Engineer: The target is methylated-DNA--protein-cysteine methyltransferase: MDEFENEPTKEQKIWQVVAAIPPGNVASYGQVAAMAGLGRQARFVGQALGKLPAGHSIPWHRVLRSNGQIAFPEGTETRQLQTEKLRLEGVEVNKGKVSMKRFQWQP

The starting antibody Fv, with heavy (HC) and light (LC) chains each numbered sequentially, is: VH: QVQLQQSGPRLVRPSQTLSLTCAISGDSVTNPMKRWSWIRQSPSRGLEWLGRTHLRSSWSDDYAVSVKSRITVNPDTSRNQFTLQLNSVTPEDTALYYCARGRINPLTGYVVFDYWGQGTLVTVSS VL: QSALTQPASVSGSPGQSITISCTGTSSDIRSFDDVSWYQQHPDKAPKVLLYEVDERASGVSSRFSGSKSGNTASLTISGLQAEDQADYHCSSYTSSNKYVFGGGTKLTVL

The predicted pose of the binder on its target:
Amino acid sequence: MDEFENEPTKEQKIWQVVAAIPPGNVASYGQVAAMAGLGRQARFVGQALGKLPAGHSIPWHRVLRSNGQIAFPEGTETRQLQTEKLRLEGVEVNKGKVSMKRFQWQP
Amino acid sequence: QVQLQQSGPRLVRPSQTLSLTCAISGDSVTNPMKRWSWIRQSPSRGLEWLGRTHLRSSWSDDYAVSVKSRITVNPDTSRNQFTLQLNSVTPEDTALYYCARGRINPLTGYVVFDYWGQGTLVTVSS
Amino acid sequence: QSALTQPASVSGSPGQSITISCTGTSSDIRSFDDVSWYQQHPDKAPKVLLYEVDERASGVSSRFSGSKSGNTASLTISGLQAEDQADYHCSSYTSSNKYVFGGGTKLTVL
Repeated sequence: MDEFENEPTKEQKIWQVVAAIPPGNVASYGQVAAMAGLGRQARFVGQALGKLPAGHSIPWHRVLRSNGQIAFPEGTETRQLQTEKLRLEGVEVNKGKVSMKRFQWQP
Repeated sequence: QVQLQQSGPRLVRPSQTLSLTCAISGDSVTNPMKRWSWIRQSPSRGLEWLGRTHLRSSWSDDYAVSVKSRITVNPDTSRNQFTLQLNSVTPEDTALYYCARGRINPLTGYVVFDYWGQGTLVTVSS
Repeated sequence: QSALTQPASVSGSPGQSITISCTGTSSDIRSFDDVSWYQQHPDKAPKVLLYEVDERASGVSSRFSGSKSGNTASLTISGLQAEDQADYHCSSYTSSNKYVFGGGTKLTVL
């Protein structure tokens, strides 16, 4: 009954939603916020992903801006890493952009 | 719990290399959501950001202009730590040196230094 | 000579509210949406209070709040307590993607 006496934090709710995104699919920051019960507060999703602990398996790379753009600036190592992870899962990435029509997660 | 533990000499002679190490527990130096930094503090200059790690190579300028010809900041993945090397030191490099974790918001690119080492007072003197 | 300007000192009495300013220029600072505030007691490392202007770090009292208007960010401390006596530093990115701190503000609680 009270297996979890504490409710999940905002971060834990967001991480659970992101963990559910299948390989080959993507979600927007706003979509993740809405699914986590936090309204359309995309800002909290960015903060929560920044707080990810070491050794996690949370697929942060599957989260993009609503227009399909990778949020990390061009030329950064982390943008290249995200691009590589997406491509390994069969997601096409062109100049840091993903077709949300083709790849957006529709649970 | 994230902790940053600093080590290194407290006295360095002019013209030598200042080397400091920051050991990380509770997180990884390779965490892509983090950039690990060195920051120093002196009465005359206050807090001064010196530089940050990178995962491999990047296009951004990772070092402060004031030290960029003399500084290297490197991750050490096997020991889960990162280092500061500051060459050709002068007495003006005397300061309290901190390492800090820079937590990145991937939506905005904004960074906050949310964990700091204990500080190492380094004196550059003959 | 920092790109971020803070008053050198402020003071207040227990129970009062005080505000510390942090001002930059649009030519030197990339955005004021990323301002962070750090508290530093004597002989201690800085501790983050606020980030992204108004987000409190974990465990930070709601007595600490942040705001911005134009090129000025503000830290407000309400219900001043003796232990609030410390140095306070603001920080932001420069236009060249480097990080900068303000000169710091010494808060004295009288």

Analyst: All structures and binding effects discussed here are computed predictions, not measurements.

Engineer: HC Asn105, in CDR-H3, rests against target Gly46. What does Asn105Met do?

Analyst: It gives a large predicted loss against the start, which remains the reference. No reliable pose emerges. Gly46 lies in a helix, and a longer side chain may not fit so near its backbone.

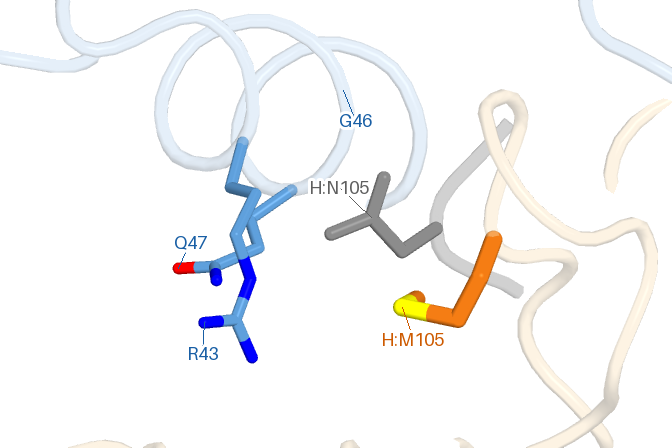
HC Asn105Met is shown with target Arg43, Gly46 and Gln47, with the old side chain gray, the new one orange and the target blue. Only one of the repeated predictions is pictured each time, with dashes for its possible hydrogen bonds; only those that persist from model to model count as bonds in the text.

Engineer: LC Glu55, in CDR-L2, lies against target Arg43 and Gln47 and forms a salt bridge with the arginine. What about Glu55Ser?

Analyst: Predicted binding is improved, and this candidate becomes the reference. Serine hydrogen-bonds to both residues. With LC Glu52 and Asp54 nearby, a small hydroxyl may serve better than a third acid.

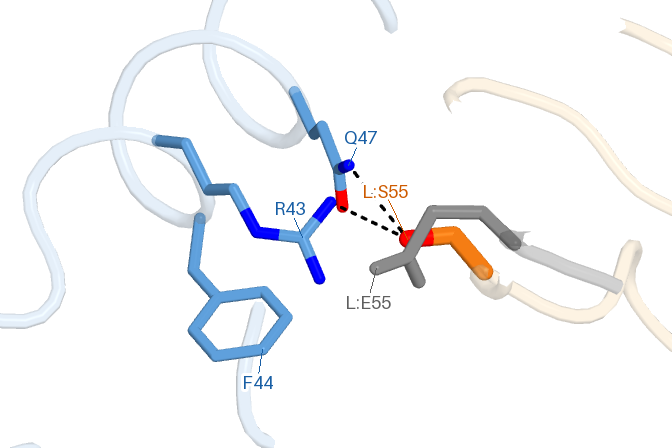
LC Glu55Ser is shown with target Arg43, Phe44 and Gln47.

Engineer: HC Met33, in CDR-H1, nestles against target Leu49, Gly50 and Trp60. How does Met33Trp fare?

Analyst: It is far inferior by the score. Tryptophan touches target Gly50, Trp60 and Phe72 but loses Leu49. Its rigid rings probably cannot follow this hydrophobic surface as flexible methionine does.

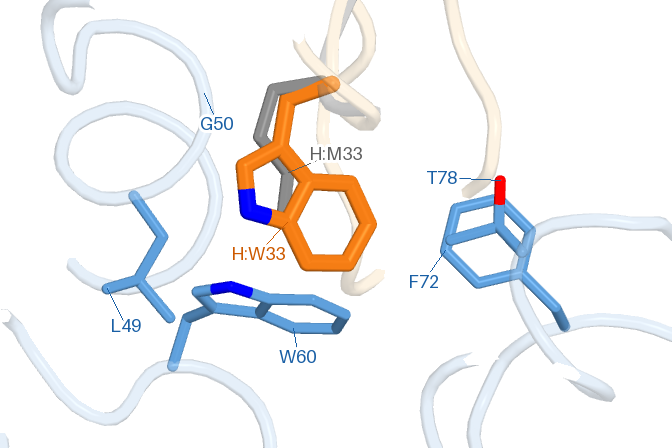
HC Met33Trp appears beside target Leu49, Gly50, Trp60, Phe72 and Thr78.

Engineer: HC Asp27, also in CDR-H1, only grazes target Ala54. And Asp27Glu?

Analyst: Predicted binding is reduced. Glutamate brushes target Leu52, Pro53 and Ala54, and HC Asn31 gains contact with that alanine. These contacts do not explain the loss.

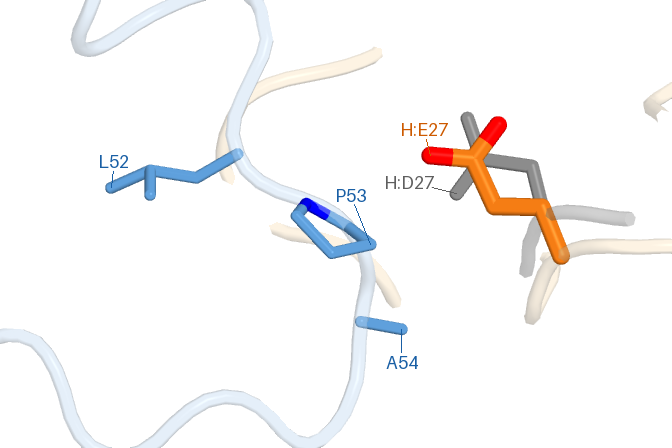
HC Asp27Glu is shown with target Leu52, Pro53 and Ala54.

Engineer: LC Ser55 hydrogen-bonds to target Arg43 and Gln47. What happens with Ser55Val?

Analyst: A large predicted loss follows, so serine stays. Valine has no hydroxyl and hardly reaches either residue. Since glutamate also engages them, the position seems to need polarity, and small size alone is not enough.

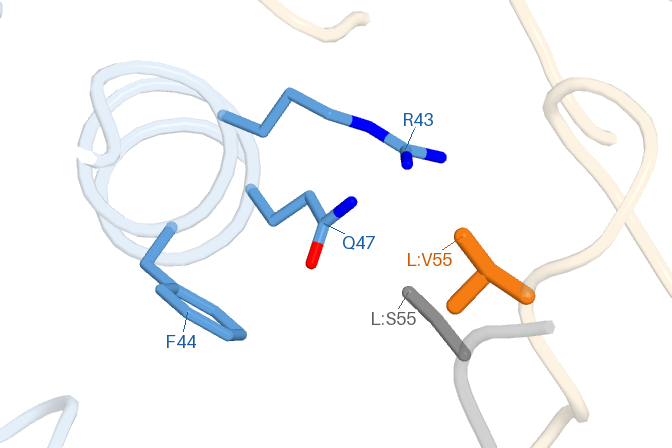
LC Ser55Val appears beside target Arg43, Phe44 and Gln47.

Engineer: HC Lys34, in CDR-H1, hydrogen-bonds to the backbone of target Gly50 and Leu52. What does Lys34His do?

Analyst: Predicted binding is sharply reduced. Histidine keeps only the Gly50 bond. Lysine's reach and charged amine likely let it bridge two carbonyls where the target helix ends.

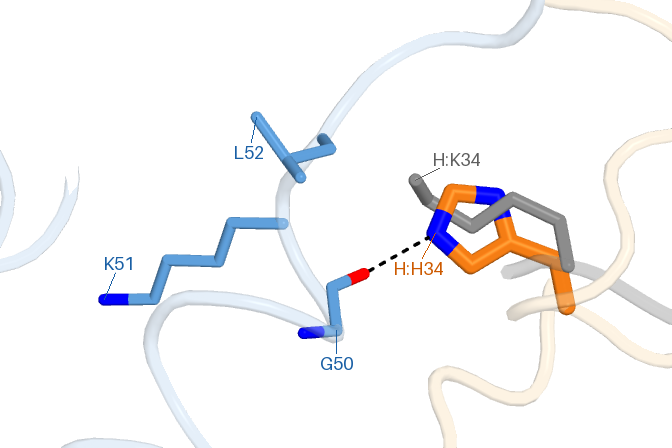
HC Lys34His is shown with target Gly50, Lys51 and Leu52.

Engineer: Nearby, HC Asn31 also hydrogen-bonds to the backbone of target Leu52. How about Asn31Asp?

Analyst: That candidate is far inferior by the score, and its placement is uncertain. Aspartate has a similar shape but lacks the amide's hydrogen donor, so it may turn a negative charge toward a carbonyl oxygen.

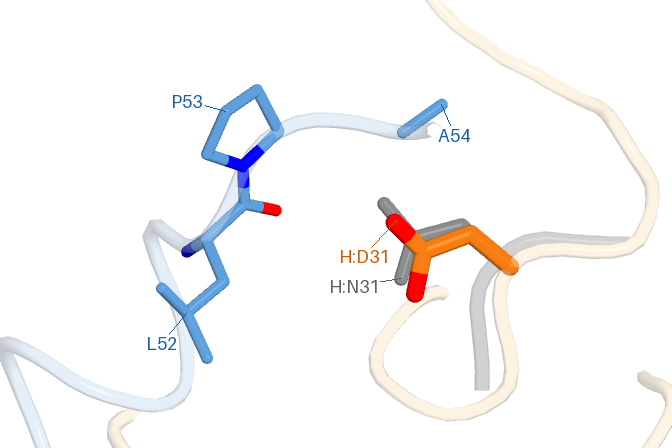
HC Asn31Asp is laid onto the reference pose beside target Leu52, Pro53 and Ala54.

Engineer: Back at HC Met33, against target Leu49, Gly50 and Trp60, what does Met33Thr give?

Analyst: A large predicted loss, with no dependable pose. Threonine is probably too short and polar for this patch. Taken with tryptophan, it suggests a need for nonpolar reach without bulk.

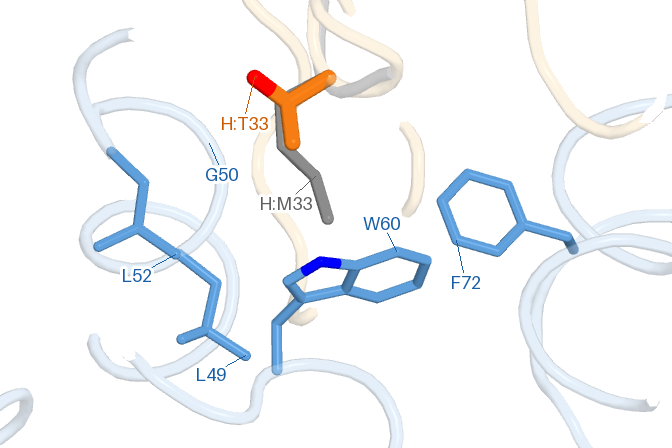
HC Met33Thr is laid onto the reference pose beside target Leu49, Gly50, Leu52, Trp60 and Phe72.

Engineer: HC Leu55, in CDR-H2, leans on target Glu77 and bonds to it through its own backbone. What about Leu55Ile?

Analyst: Predicted binding is essentially unchanged, and the reference stands. Isoleucine still touches Glu77, but the backbone hydrogen bonds from HC positions 55 and 57 disappear, as does the contact of HC Pro32 with target Leu81. The contacts leave unclear why this costs so little.

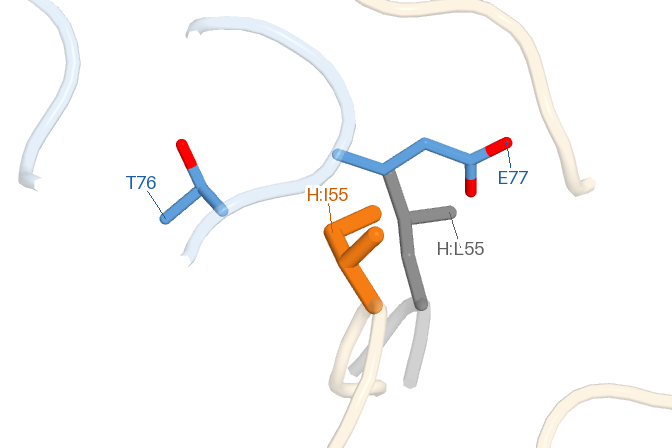
HC Leu55Ile appears with target Thr76 and Glu77, with the old binder laid onto the new pose.

Engineer: HC Leu107, in CDR-H3, sits against target Tyr29 and Ala42, and its backbone hydrogen-bonds to target Arg65. And Leu107Val?

Analyst: It is inferior by the score. Valine touches target Tyr29, Ala42, Arg43 and Gly46 but loses the Arg65 bond. HC Pro32 gains contact with target Thr78 and HC Asn105 bonds to the Arg43 backbone, while HC residues 55 to 57 lose their backbone bonds to target Glu77. The shorter side chain may shift the binder at the expense of those bonds.

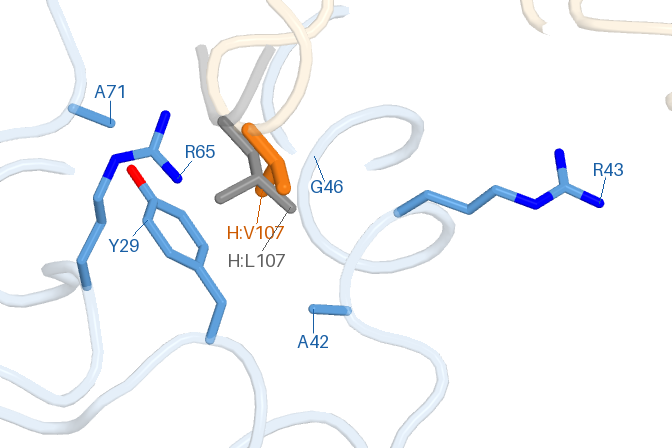
HC Leu107Val is shown with target Tyr29, Ala42, Arg43, Gly46, Arg65 and Ala71.

Engineer: HC Pro32 contacts target Trp60 and Leu81, while LC Glu52 touches and hydrogen-bonds to target Gln47. What comes of HC Pro32Phe/LC Glu52Asp?

Analyst: Predicted binding is greatly reduced, and the complex has no trustworthy pose. Phenylalanine might crowd the site or reshape CDR-H1, and aspartate might fall short of Gln47, but the two effects cannot be separated.

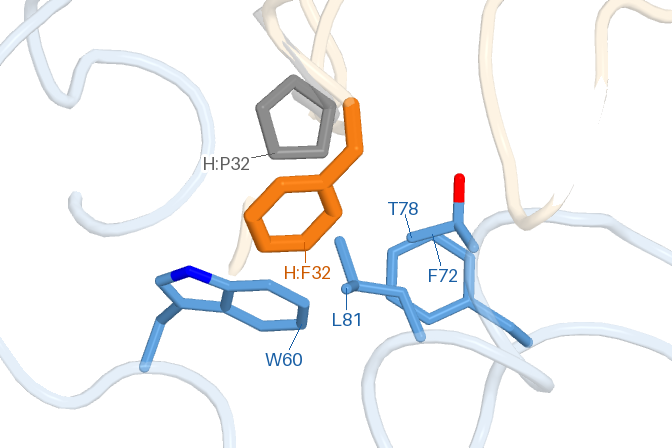
HC Pro32Phe is laid onto the reference pose beside target Trp60, Phe72, Thr78 and Leu81.

Engineer: Returning to HC Leu107 and its target partners Tyr29, Ala42 and Arg65, how does Leu107Phe compare?

Analyst: It is about level by the score, so leucine stays. Phenylalanine preserves those contacts and adds target Arg43, whose backbone also bonds to HC Asn105. There seems to be room for a ring, though little reward.

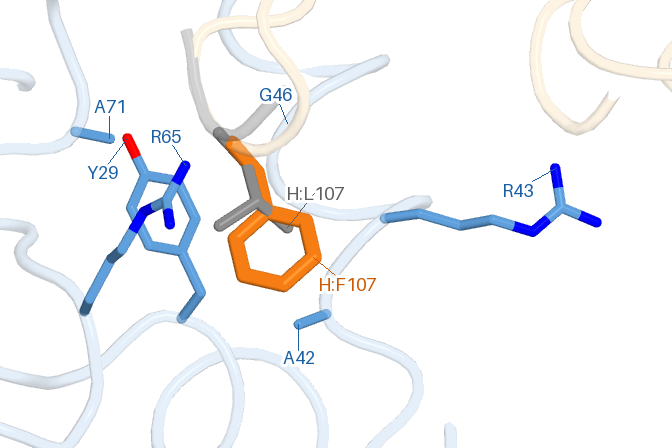
HC Leu107Phe appears beside target Tyr29, Ala42, Arg43, Gly46, Arg65 and Ala71.

Engineer: HC Arg103, in CDR-H3, lies over target Gly50 and Lys51, close to the lysine's positive charge. What does Arg103Phe do?

Analyst: It brings a predicted gain and joins the reference. Phenylalanine covers the same residues, while HC Arg35 gains a hydrogen bond to target Thr78, and HC Asn105 one to the backbone of target Arg43. The likely benefit is keeping the packing while removing the repulsion.

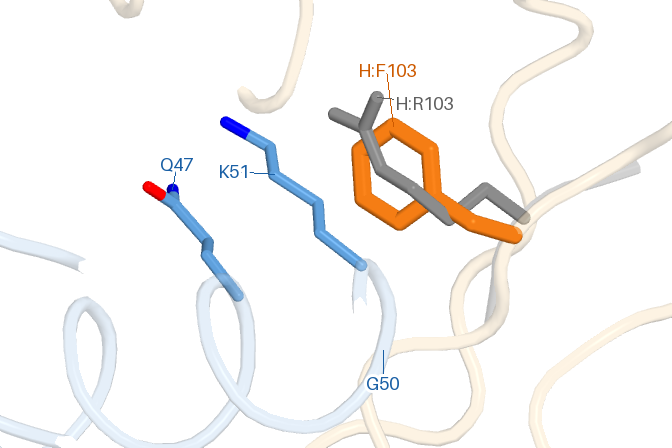
HC Arg103Phe is shown with target Gln47, Gly50 and Lys51.

Engineer: HC Leu107 now rests against target Tyr29, Ala42 and Arg65, with its backbone bond intact. What about Leu107Glu?

Analyst: The predicted loss is large, and no pose is reliable. Despite the nearby arginines, burying a carboxylate against Tyr29 and Ala42 is probably costly.

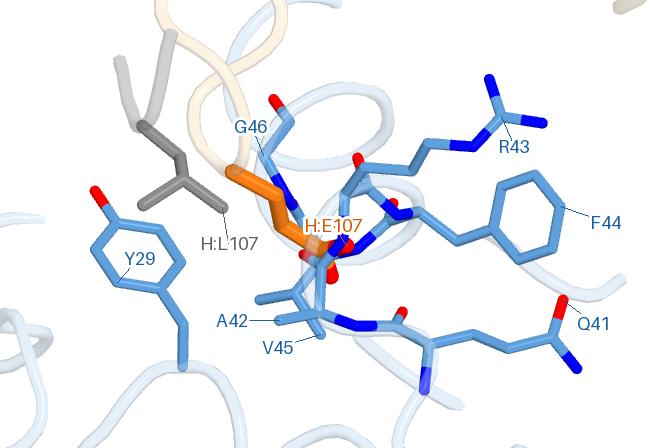
HC Leu107Glu is laid onto the reference pose beside target Tyr29 and Gln41 through Gly46.

Engineer: HC Leu55 touches and backbone-bonds to target Glu77, while HC Gly109, in CDR-H3, has no consistent partner. How does HC Leu55Phe/Gly109Asn fare?

Analyst: It is superior by the score, and both edits are carried forward. Phenylalanine keeps the Glu77 contacts and reaches target Leu81, and asparagine meets target Pro73. The wider contact surface plausibly helps, though neither edit can be credited alone.

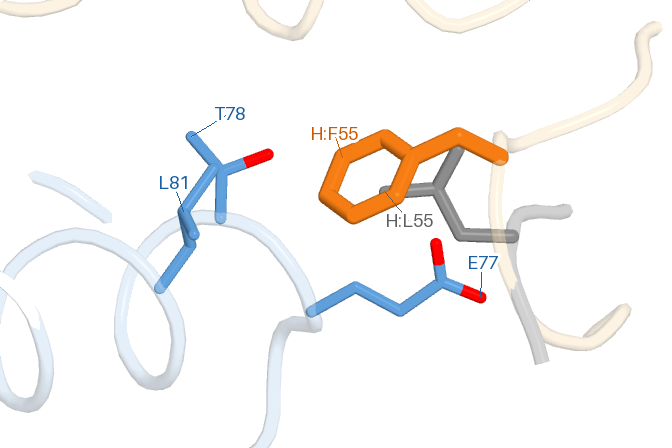
HC Leu55Phe appears beside target Glu77, Thr78 and Leu81.

Engineer: HC Lys34 bonds to the backbone of target Gly50 and Leu52, and HC Leu107 engages target Tyr29, Ala42 and Arg65. What about HC Lys34Leu/Leu107Ile?

Analyst: Predicted binding is much reduced, with no credible pose, so the reference holds. Leucine cannot make lysine's side-chain hydrogen bonds, and isoleucine branches near the backbone as valine does. Either or both could be responsible.

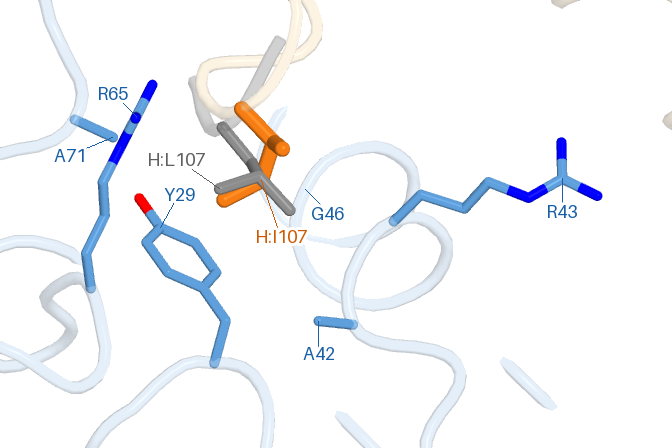
HC Leu107Ile is shown with target Tyr29, Ala42, Arg43, Gly46, Arg65 and Ala71.

Engineer: Which candidate ranks highest overall?

Analyst: The one carrying LC Glu55Ser and HC Leu55Phe/Arg103Phe/Gly109Asn. It shows a large predicted gain over the start and has a confidently modelled interface. Its sequence is: VH: QVQLQQSGPRLVRPSQTLSLTCAISGDSVTNPMKRWSWIRQSPSRGLEWLGRTHFRSSWSDDYAVSVKSRITVNPDTSRNQFTLQLNSVTPEDTALYYCARGFINPLTNYVVFDYWGQGTLVTVSS VL: QSALTQPASVSGSPGQSITISCTGTSSDIRSFDDVSWYQQHPDKAPKVLLYEVDSRASGVSSRFSGSKSGNTASLTISGLQAEDQADYHCSSYTSSNKYVFGGGTKLTVL

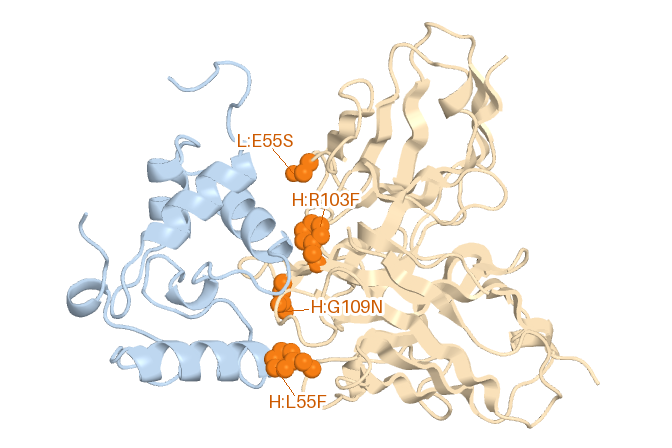
The whole final complex shows the target in pale blue, the binder in pale orange and side chains that differ from the start as orange spheres.

Engineer: What does this target want from a binder?

Analyst: In CDR-H1, the predictions favor hydrogen donors, HC Asn31 and Lys34, facing the target backbone around Gly50 and Leu52, with HC Pro32 and flexible Met33 on the hydrophobic patch around target Trp60. In CDR-H3, they favor compact HC Asn105 and Pro106 against the helix, uncharged HC Phe103 beside target Lys51, and leucine or phenylalanine at HC 107.

CDR-H2 holds target Glu77 through backbone bonds, with HC Phe55 favored together with HC Asn109. Target Arg43 and Gln47 suit acidic LC Glu52 and Asp54 beside a small, polar LC Ser55. The predictions argue against removing the CDR-H1 donors, lengthening HC Asp27, and placing tryptophan or threonine at HC 33, methionine at HC 105, valine at LC 55, or valine or an acid at HC 107.